# Mutating a nanobody against a RelE/ParE family toxin

The target is a type II toxin-antitoxin system RelE/ParE family toxin from Brevundimonas.

Target sequence: MRIRLSPDAIQDRRRVIAFLQNVNPNAARRASQTIIGAIAQLAQTPLMGIDLDGLRHLYIRFGDSGYVVQYRVDADTVFVARIFHAREER

Starting nanobody, numbered sequentially along the chain: QVQLVESGGGLVQPGGSLRLSCAASGFTLRSYFMGWFRQDPGKEREFVAALFAGSSRTAYADSVKGRFTISRDNAKNTLYLQMNNPKPEDTAVYYCARPRSDIGGPAPSLYGYWGQGTQVTVSS

The two are predicted to dock like this:
């Protein structure tokens, strides 16, 4: 499967990492790598996230919380729509 | 040592209610994505509900949405499944589970820690 990030998802990834960067740069690097790695797994296992009304949610634990990747699966493409911290209301 | 112990199963009438509990030890429940699954004899485990770590975000299988509610009590380190308006097709062994890795989702293969299960039987 091909992986594509929306413009919103690219900005989301920068935003959620930037929040952590200010308090713990090493953790921000690990979080970025964890998010990138989890999204890459969707190329092989696109149905890994939970389907919530037609939009899939991939939960990624990090520390005491985590991140959520909202995506959908088209014929040959995983389209990442949004990325947010698990405590965000989206 | 990670341990999950389900309880609260039993016989319930259609339209009634039942609350399942999952006592967790060896880890802080709030910090993990947690799932409820169920299994009929001779079939694979099927996703029922999930509660995301660090938030109140939940997910439900279409077959139980609007009838079942997943929750947790952080002080008791316990996960719950409130089963309202159960139907005969909800008859199964119910399991709570924690993922083996940092990824949570609907597939049983994502989970490495399971309880022993608790039987729920919906009459008629």
């Amino acid at each position: 499967m091909r992986i594509r990030l929306s413009p919103d998802a690219i900005q989301d990834r920068r935003r959620v990492i930037a929040f952590l960067q200010n308090v713990n740069p090493n953790a921000a690097r690990r979080a970025s790598q964890t998010i990138i790695g989890a999204i890459a797994q969707l190329a092989q296992t696109p149905l890994m996230g939970i389907d919530l009304d037609g939009l899939r949610h991939l939960y990624i634990r990090f520390g005491d919380s985590g991140y959520v990747v909202q995506y959908r699966v088209d014929a040959d493409t995983v389209f990442v729509a949004r990325i947010f911290h698990a405590r965000e209301e989206r | 040592q990670v341990q999950l112990v389900e309880s609260g199963g039993g016989l319930v009438q259609p339209g009634g209610s039942l609350r399942l509990s999952c006592a967790a030890s060896g880890f802080t429940l709030r910090s993990y994505f947690m799932g409820w699954f169920r299994q009929d004899p001779g079939k694979e485990r099927e996703f029922v509900a999930a509660l995301f770590a660090g938030s109140s975000r939940t997910a439900y299988a279409d077959s139980v949405k609007g009838r079942f509610t997943i929750s947790r009590d952080n002080a008791k380190n316990t996960l719950y499944l409130q089963m309202n308006n159960p139907k005969p097709e909800d008859t199964a062994v119910y399991y709570c589970a924690r993922p083996r890795s940092d990824i949570g989702g609907p597939a049983p293969s994502l989970y490495g820690y399971w309880g022993q299960g608790t039987q729920v039987t919906v009459s008629s």

Every structure and binding change described here is a computational prediction, not an experimental observation.

## The CDR loops and the target's strands

What happens with Arg57Leu/Ala59Tyr, both in the binder's CDR2? Arg57 rests against target Phe84 and hydrogen-bonds to the backbone of target Glu88, while Ala59 meets target Ile50 and Leu52.

Prediction: The mutant is predicted to bind worse, so the starting design remains the baseline. No reliable pose emerges. Leucine cannot make arginine's side-chain hydrogen bond, and tyrosine may crowd the space that alanine fits, but the two effects cannot be separated.

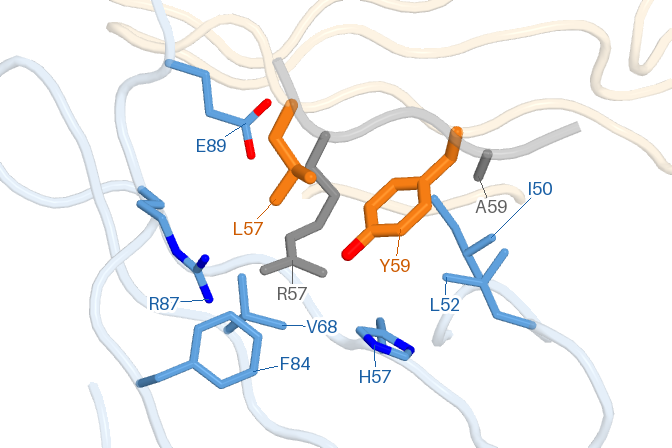
Arg57Leu and Ala59Tyr are shown near target Ile50, Leu52 and Phe84, with old side chains gray, new ones orange and target residues blue. Only one of the repeated predictions is pictured each time, with dashes for its possible hydrogen bonds; the text follows the consensus of the predictions, so the two can differ.

How does Tyr32Gly/Gly104Asp fare? The binder's Tyr32, in CDR1, lies against target Arg61, and Gly104, in CDR3, shares a backbone hydrogen bond with target Tyr59.

Prediction: This is a large predicted loss, and the binding pose is uncertain. Removing the aromatic ring may leave Arg61 less supported, while aspartate may disturb the close approach of the two backbones.

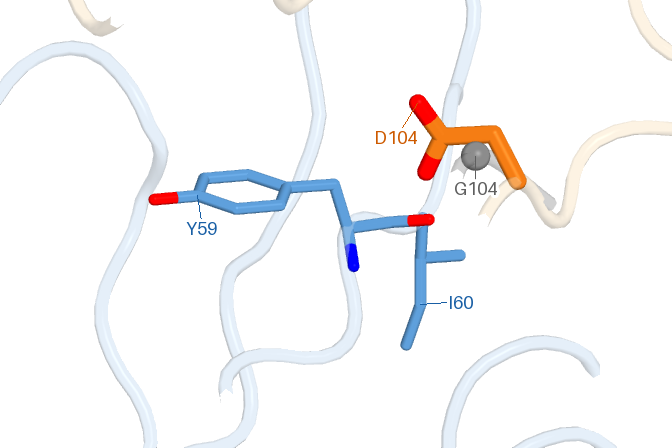
The binder's Gly104Asp is shown beside target Tyr59 and Ile60.

What does Arg57Leu/Asp102Thr do? Besides changing the arginine next to target Phe84, it replaces a CDR3 aspartate that holds target Arg61 through packing, a salt bridge and a backbone hydrogen bond.

Prediction: The pair is computed to be unfavorable. Leu57 only grazes the target, and Thr102 keeps the packing and backbone bond without the salt bridge. Binder Ser31 and Tyr32 gain hydrogen bonds to Arg61, but these apparently do not make up for the losses, which include binder Ile103's contact with target Ile60.

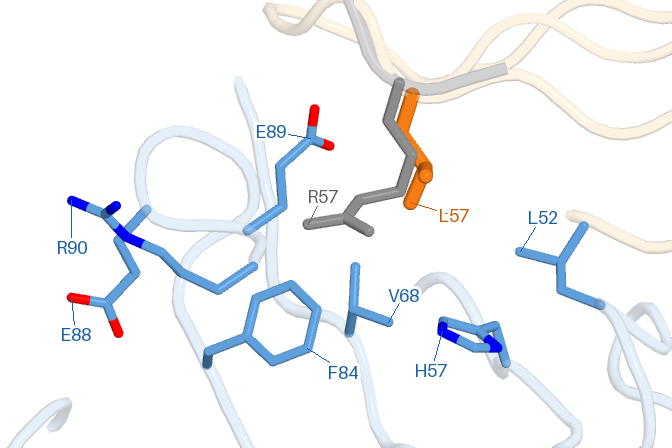
Arg57Leu is shown among target Leu52, His57, Val68, Phe84 and Glu88.

What is the effect of adding a hydroxyl through Phe52Tyr? This CDR2 ring sits against target His57, Tyr59 and Val68, all in strands.

Prediction: The result is a predicted loss. Tyr52 still meets Tyr59 and Val68 but loses His57. Elsewhere, binder Ser55 reaches target Arg87, and the backbone of binder Ser31 bonds to target Arg61. The polar hydroxyl probably makes the ring a poorer fit for this patch.

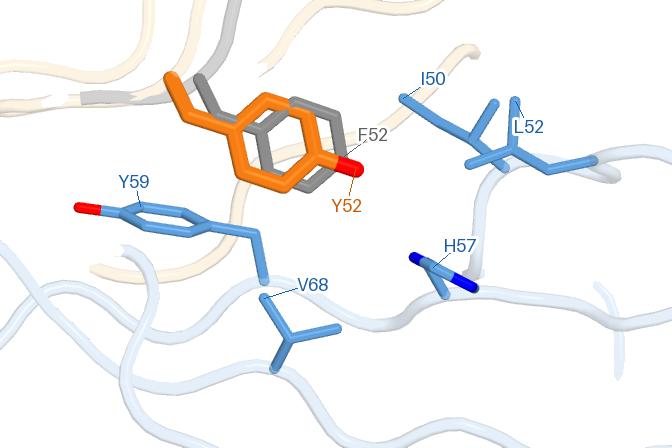
Phe52Tyr is shown with target His57, Tyr59 and Val68.

What follows from Arg57Gly alone? It removes the binder side chain that reaches target Phe84 and the Glu88 backbone.

Prediction: This mutant is predicted to bind much worse, with no dependable pose. As a single mutation, it shows that Arg57 matters in the model. Glycine and leucine both lack arginine's reach and hydrogen-bonding tip, and glycine may also loosen CDR2.

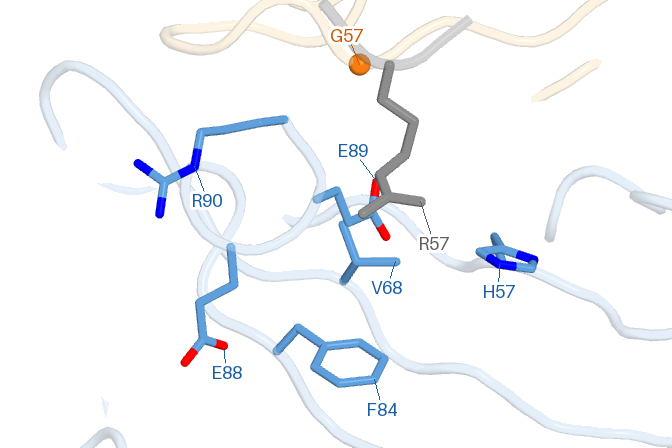
Arg57Gly is shown near target Phe84, Glu88, Glu89 and Arg90.

How do the longer side chains of Ser31Gln/Asp102Glu perform? Ser31 in CDR1 touches target Asp64, and binder Asp102 forms the salt bridge and backbone bond with target Arg61.

Prediction: Together they are computed to be unfavorable. The pose is too uncertain for contacts to explain why. Glutamate preserves the negative charge, so extra length at either position is a possible cause.

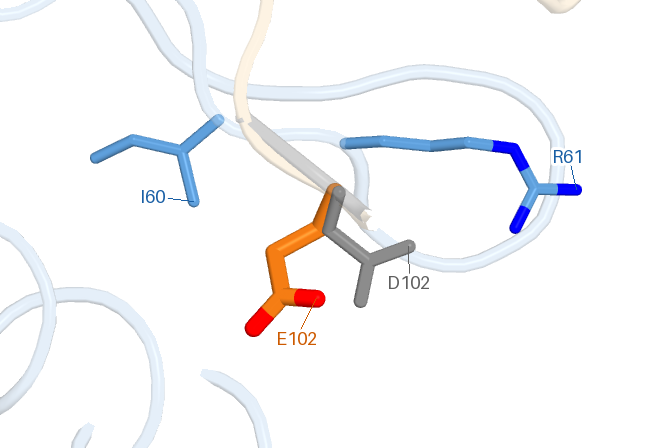
Asp102Glu is shown beside target Ile60 and Arg61.

## CDR2 and the target's loops

What does an aromatic ring do in Gly54Tyr? The original CDR2 glycine only brushes Arg87, in a target loop.

Prediction: Computed binding is about the same, and the mutation is not kept. Tyr54 lies against target Asp64, Ser65 and Arg87 and hydrogen-bonds to the Asp64 backbone, while binder Ser56 gains bonds to target Glu89. These polar contacts may only repay the cost of displacing water.

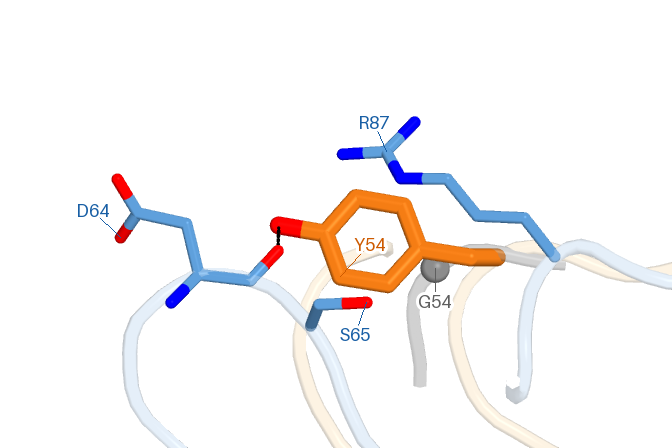
Gly54Tyr is shown with target Asp64, Ser65 and Arg87.

## CDR3 and the surface around target Met48

What comes of Ala107Leu? This CDR3 alanine has no lasting contact with the target.

Prediction: The mutant is predicted to bind better and becomes the baseline. Leu107 reaches target Met48, and binder Tyr32 and the Ser31 backbone gain hydrogen bonds to target Arg61. Leucine probably helps by covering a nonpolar surface that alanine is too short to reach.

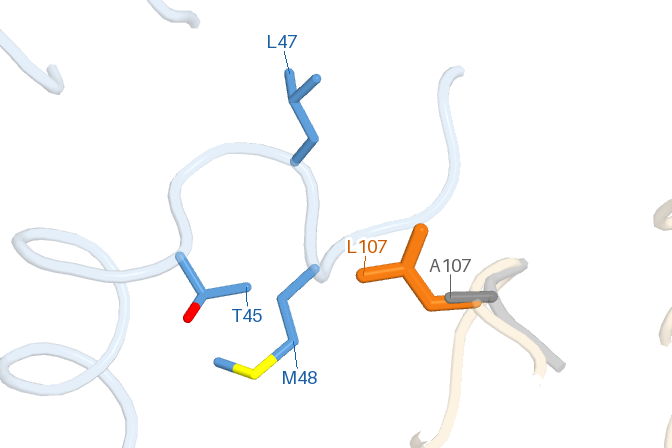
Ala107Leu is shown near target Thr45, Leu47 and Met48.

How does this baseline respond to Thr58Gly/Ile103Pro? Binder Thr58, in CDR2, lightly touches target Leu52, and Ile103, in CDR3, nestles against target Met48 and Ile60.

Prediction: It suffers a large predicted loss, and no trustworthy pose remains. Proline offers less nonpolar reach and could distort the stretch of CDR3 that pairs with the target's backbone. Added flexibility from Gly58 could also contribute.

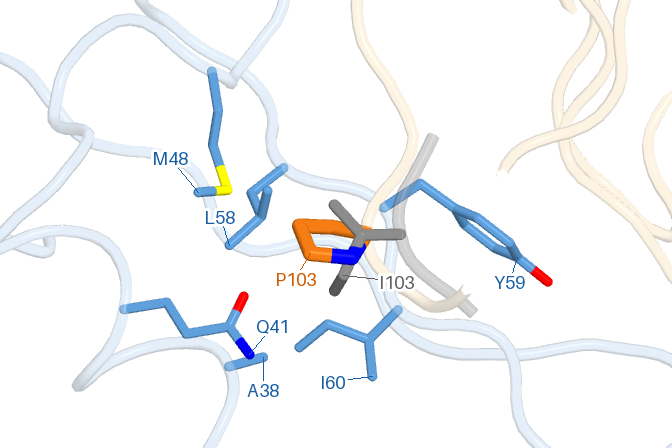
Ile103Pro is shown among target Met48, Leu58 and Ile60.

What about Ser101Gly/Pro106Ser, both in CDR3? Ser101 makes no persistent target contact, whereas Pro106 rests on target Gly49 and Ile50.

Prediction: The pair brings a large predicted gain and joins Leu107 in the baseline. Ser106 keeps the Ile50 contact, pairs its backbone with that of target Met48 and hydrogen-bonds to the Gly49 backbone. Unlike proline, serine has a backbone NH and a hydroxyl to donate, which plausibly explains the gain. Gly101 has no stable contact but may help the loop bend, so neither mutation earns sole credit. Elsewhere, a potentially repulsive approach of binder Arg30 to target Arg87 disappears, as do the binder's Ser31 bond to target Arg61 and Ile103 contact with target Ile60.

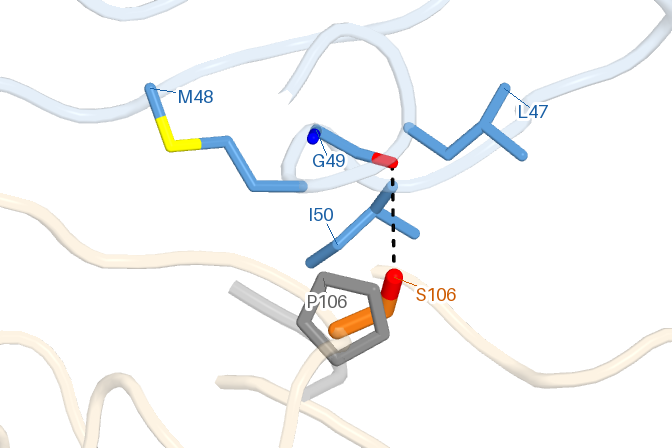
Pro106Ser is shown alongside target Leu47, Met48, Gly49 and Ile50.

What results from Gly54Ala/Ile103Leu? Binder Gly54 skims target Arg87, and in the current baseline Ile103 contacts target Ala38, Met48 and Leu58.

Prediction: The combination is computed to be favorable, and both mutations are carried forward. Leu103 keeps Met48 and Leu58 and exchanges Ala38 for target Ile60, while Ala54 only grazes target Asp64 and Arg87. Leucine's branching may suit this hydrophobic patch better, though alanine could also help by steadying CDR2.

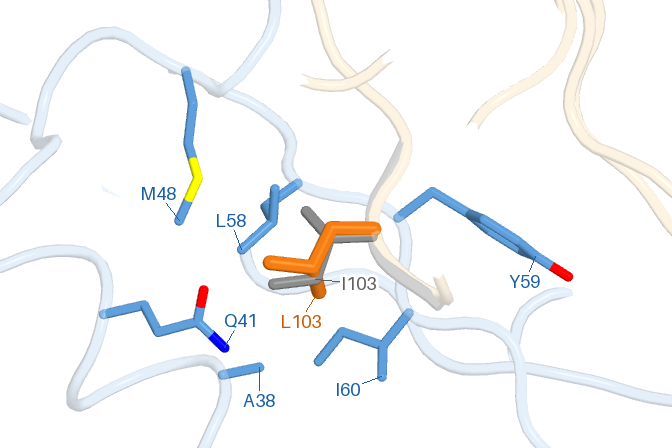
Ile103Leu is shown among target Ala38, Met48, Leu58 and Ile60.

## The target strand carrying Tyr59 and Arg61

What happens with Asp102Pro? Binder Asp102 now has packing and a backbone hydrogen bond with target Arg61, but no salt bridge.

Prediction: Modelled binding is essentially unchanged, and the baseline keeps aspartate. Pro102 preserves both interactions. Since proline has no backbone NH, the bond presumably uses its carbonyl, and a negative charge appears dispensable in this baseline.

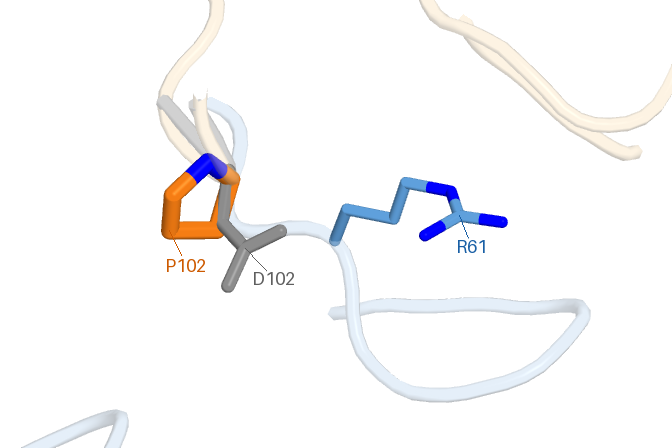
Asp102Pro is shown next to target Arg61.

How does CDR3 take to Gly104Phe/Gly105Trp? Gly104 bonds to the backbone of target Tyr59, and Gly105 makes glancing contact with target Met48 and Ile50.

Prediction: The mutant is predicted to bind far worse and cannot be placed reliably on the target. Although the nearby surface is hydrophobic, the loop probably runs too close to it to accommodate two bulky side chains.

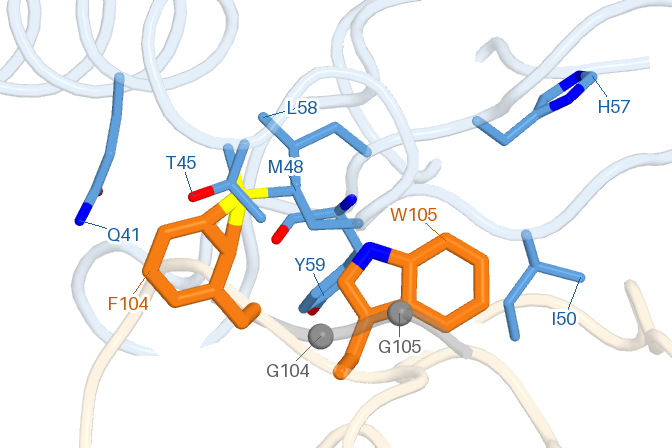
Gly104Phe and Gly105Trp are shown near target Met48, Ile50 and Tyr59.

What does Asp102Pro/Gly104Arg do? The original binder residues pair their backbones with target Arg61 and Tyr59, respectively.

Prediction: A predicted loss follows, although both backbone bonds survive. Arg104 lies against Tyr59 and Arg61, bringing two positive charges together, and binder Asp62 comes near the like-charged target Asp51. Binder Tyr32 and Phe33 also lose their packing. Because Asp102Pro alone is neutral, Gly104Arg is the likely cause, through bulk and perhaps repulsion.

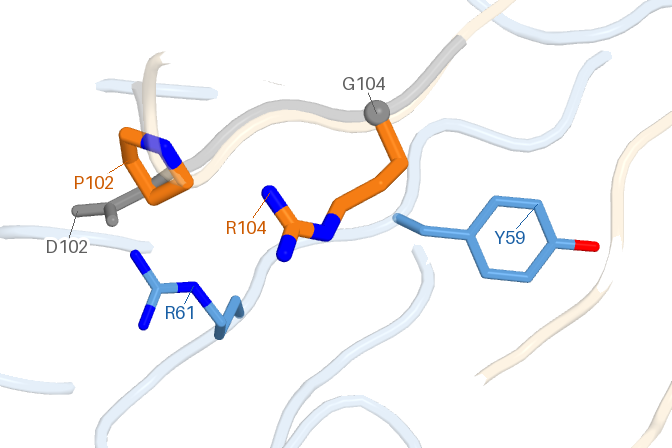
Asp102Pro and Gly104Arg are shown with target Tyr59 and Arg61.

What is the effect of Phe33Ala? This CDR1 ring spans target Ile50 and Tyr59.

Prediction: The mutation is computed to be strongly unfavorable, leaving no convincing pose. Alanine's methyl group probably cannot fill the space where the ring buries nonpolar surface on the target's strands.

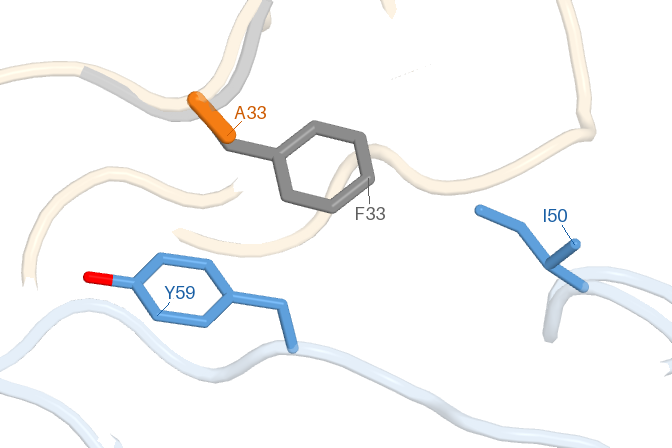
Phe33Ala is laid onto the earlier design's pose, beside target Ile50 and Tyr59.

## The target's flanking loops and strand edge

How does Ser55Thr/Leu107Lys fare? Ser55 in CDR2 just reaches target Ala86, and Leu107 in CDR3 covers target Leu47 and Met48.

Prediction: There is no appreciable predicted change, so the baseline stands. Lys107 keeps both contacts, probably through the hydrocarbon part of its side chain. Thr55 meets target Arg87 and binder Leu103 meets target Ala38, but binder Phe33 and Ala53 lose touch with target Ile50 and Tyr59, respectively. These shifts may cancel out.

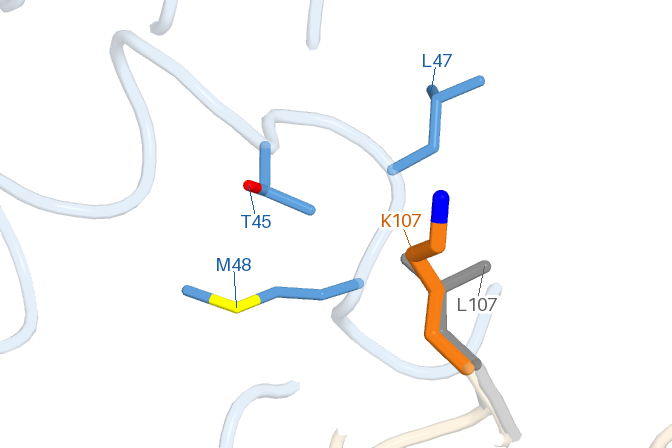
Leu107Lys is shown near target Thr45, Leu47 and Met48.

What comes of Asp102Glu/Gly105Leu? Binder Asp102 lies against target Arg61 and bonds to its backbone, while Gly105 skims target Met48 and Ile50.

Prediction: The outcome is a large predicted loss. Glu102 adds a salt bridge to Arg61 and Leu105 settles on Met48, yet binder Leu107 loses target Leu47 and binder Leu110 loses Met48. Leu105 may displace its neighbors from that patch. Glutamate also appears in an earlier unfavorable pair, however, so it may share the blame.

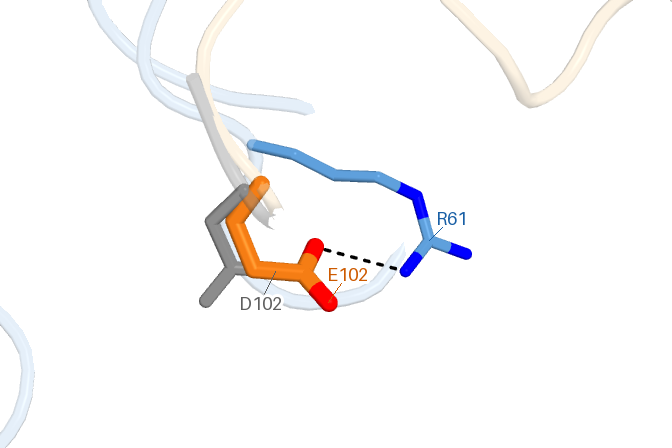
Asp102Glu is shown next to target Arg61.

## The whole interface

The best design carries Gly54Ala/Ser101Gly/Ile103Leu/Pro106Ser/Ala107Leu. It is predicted to bind far better than the starting nanobody, and its interface is modelled with confidence.

Final sequence: QVQLVESGGGLVQPGGSLRLSCAASGFTLRSYFMGWFRQDPGKEREFVAALFAASSRTAYADSVKGRFTISRDNAKNTLYLQMNNPKPEDTAVYYCARPRGDLGGSLPSLYGYWGQGTQVTVSS

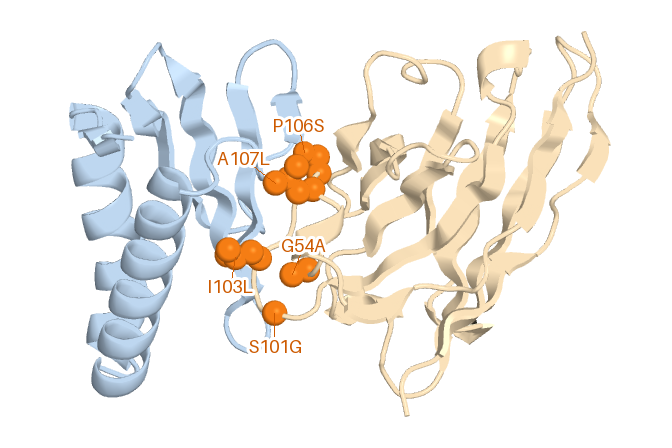
The final complex is shown with the target pale blue, the binder pale orange and the side chains that differ from the start as orange spheres.

The predictions favor a CDR3 that lies backbone to backbone with the target, pairing binder positions 102, 104 and 106 with target Arg61, Tyr59 and Met48. Glycine suits 104 and 105, and serine at 106 is favored together with glycine at 101. Position 102 accepts aspartate or proline, so its backbone seems to matter more than its charge.

They also favor nonpolar cover around target Met48. Binder Leu103, introduced with Ala54, reaches Met48 along with target Leu58 and Ile60. Position 107 benefits from a side chain long enough to reach the Met48 loop, with leucine favorable and lysine apparently tolerated. Outside CDR3, the model prefers phenylalanine at binder positions 33 and 52, against target Tyr59, and arginine at 57, which rests on target Phe84 and bonds to the target's Arg90 backbone in the final design.

The predictions argue against trimming the binder's Phe33 or Arg57 and against adding a hydroxyl to Phe52. From paired mutations, they also caution against proline at 103, glutamate at 102 and larger residues at 104 or 105. Extra contacts, even a salt bridge, do not ensure a predicted gain, especially when existing packing is lost.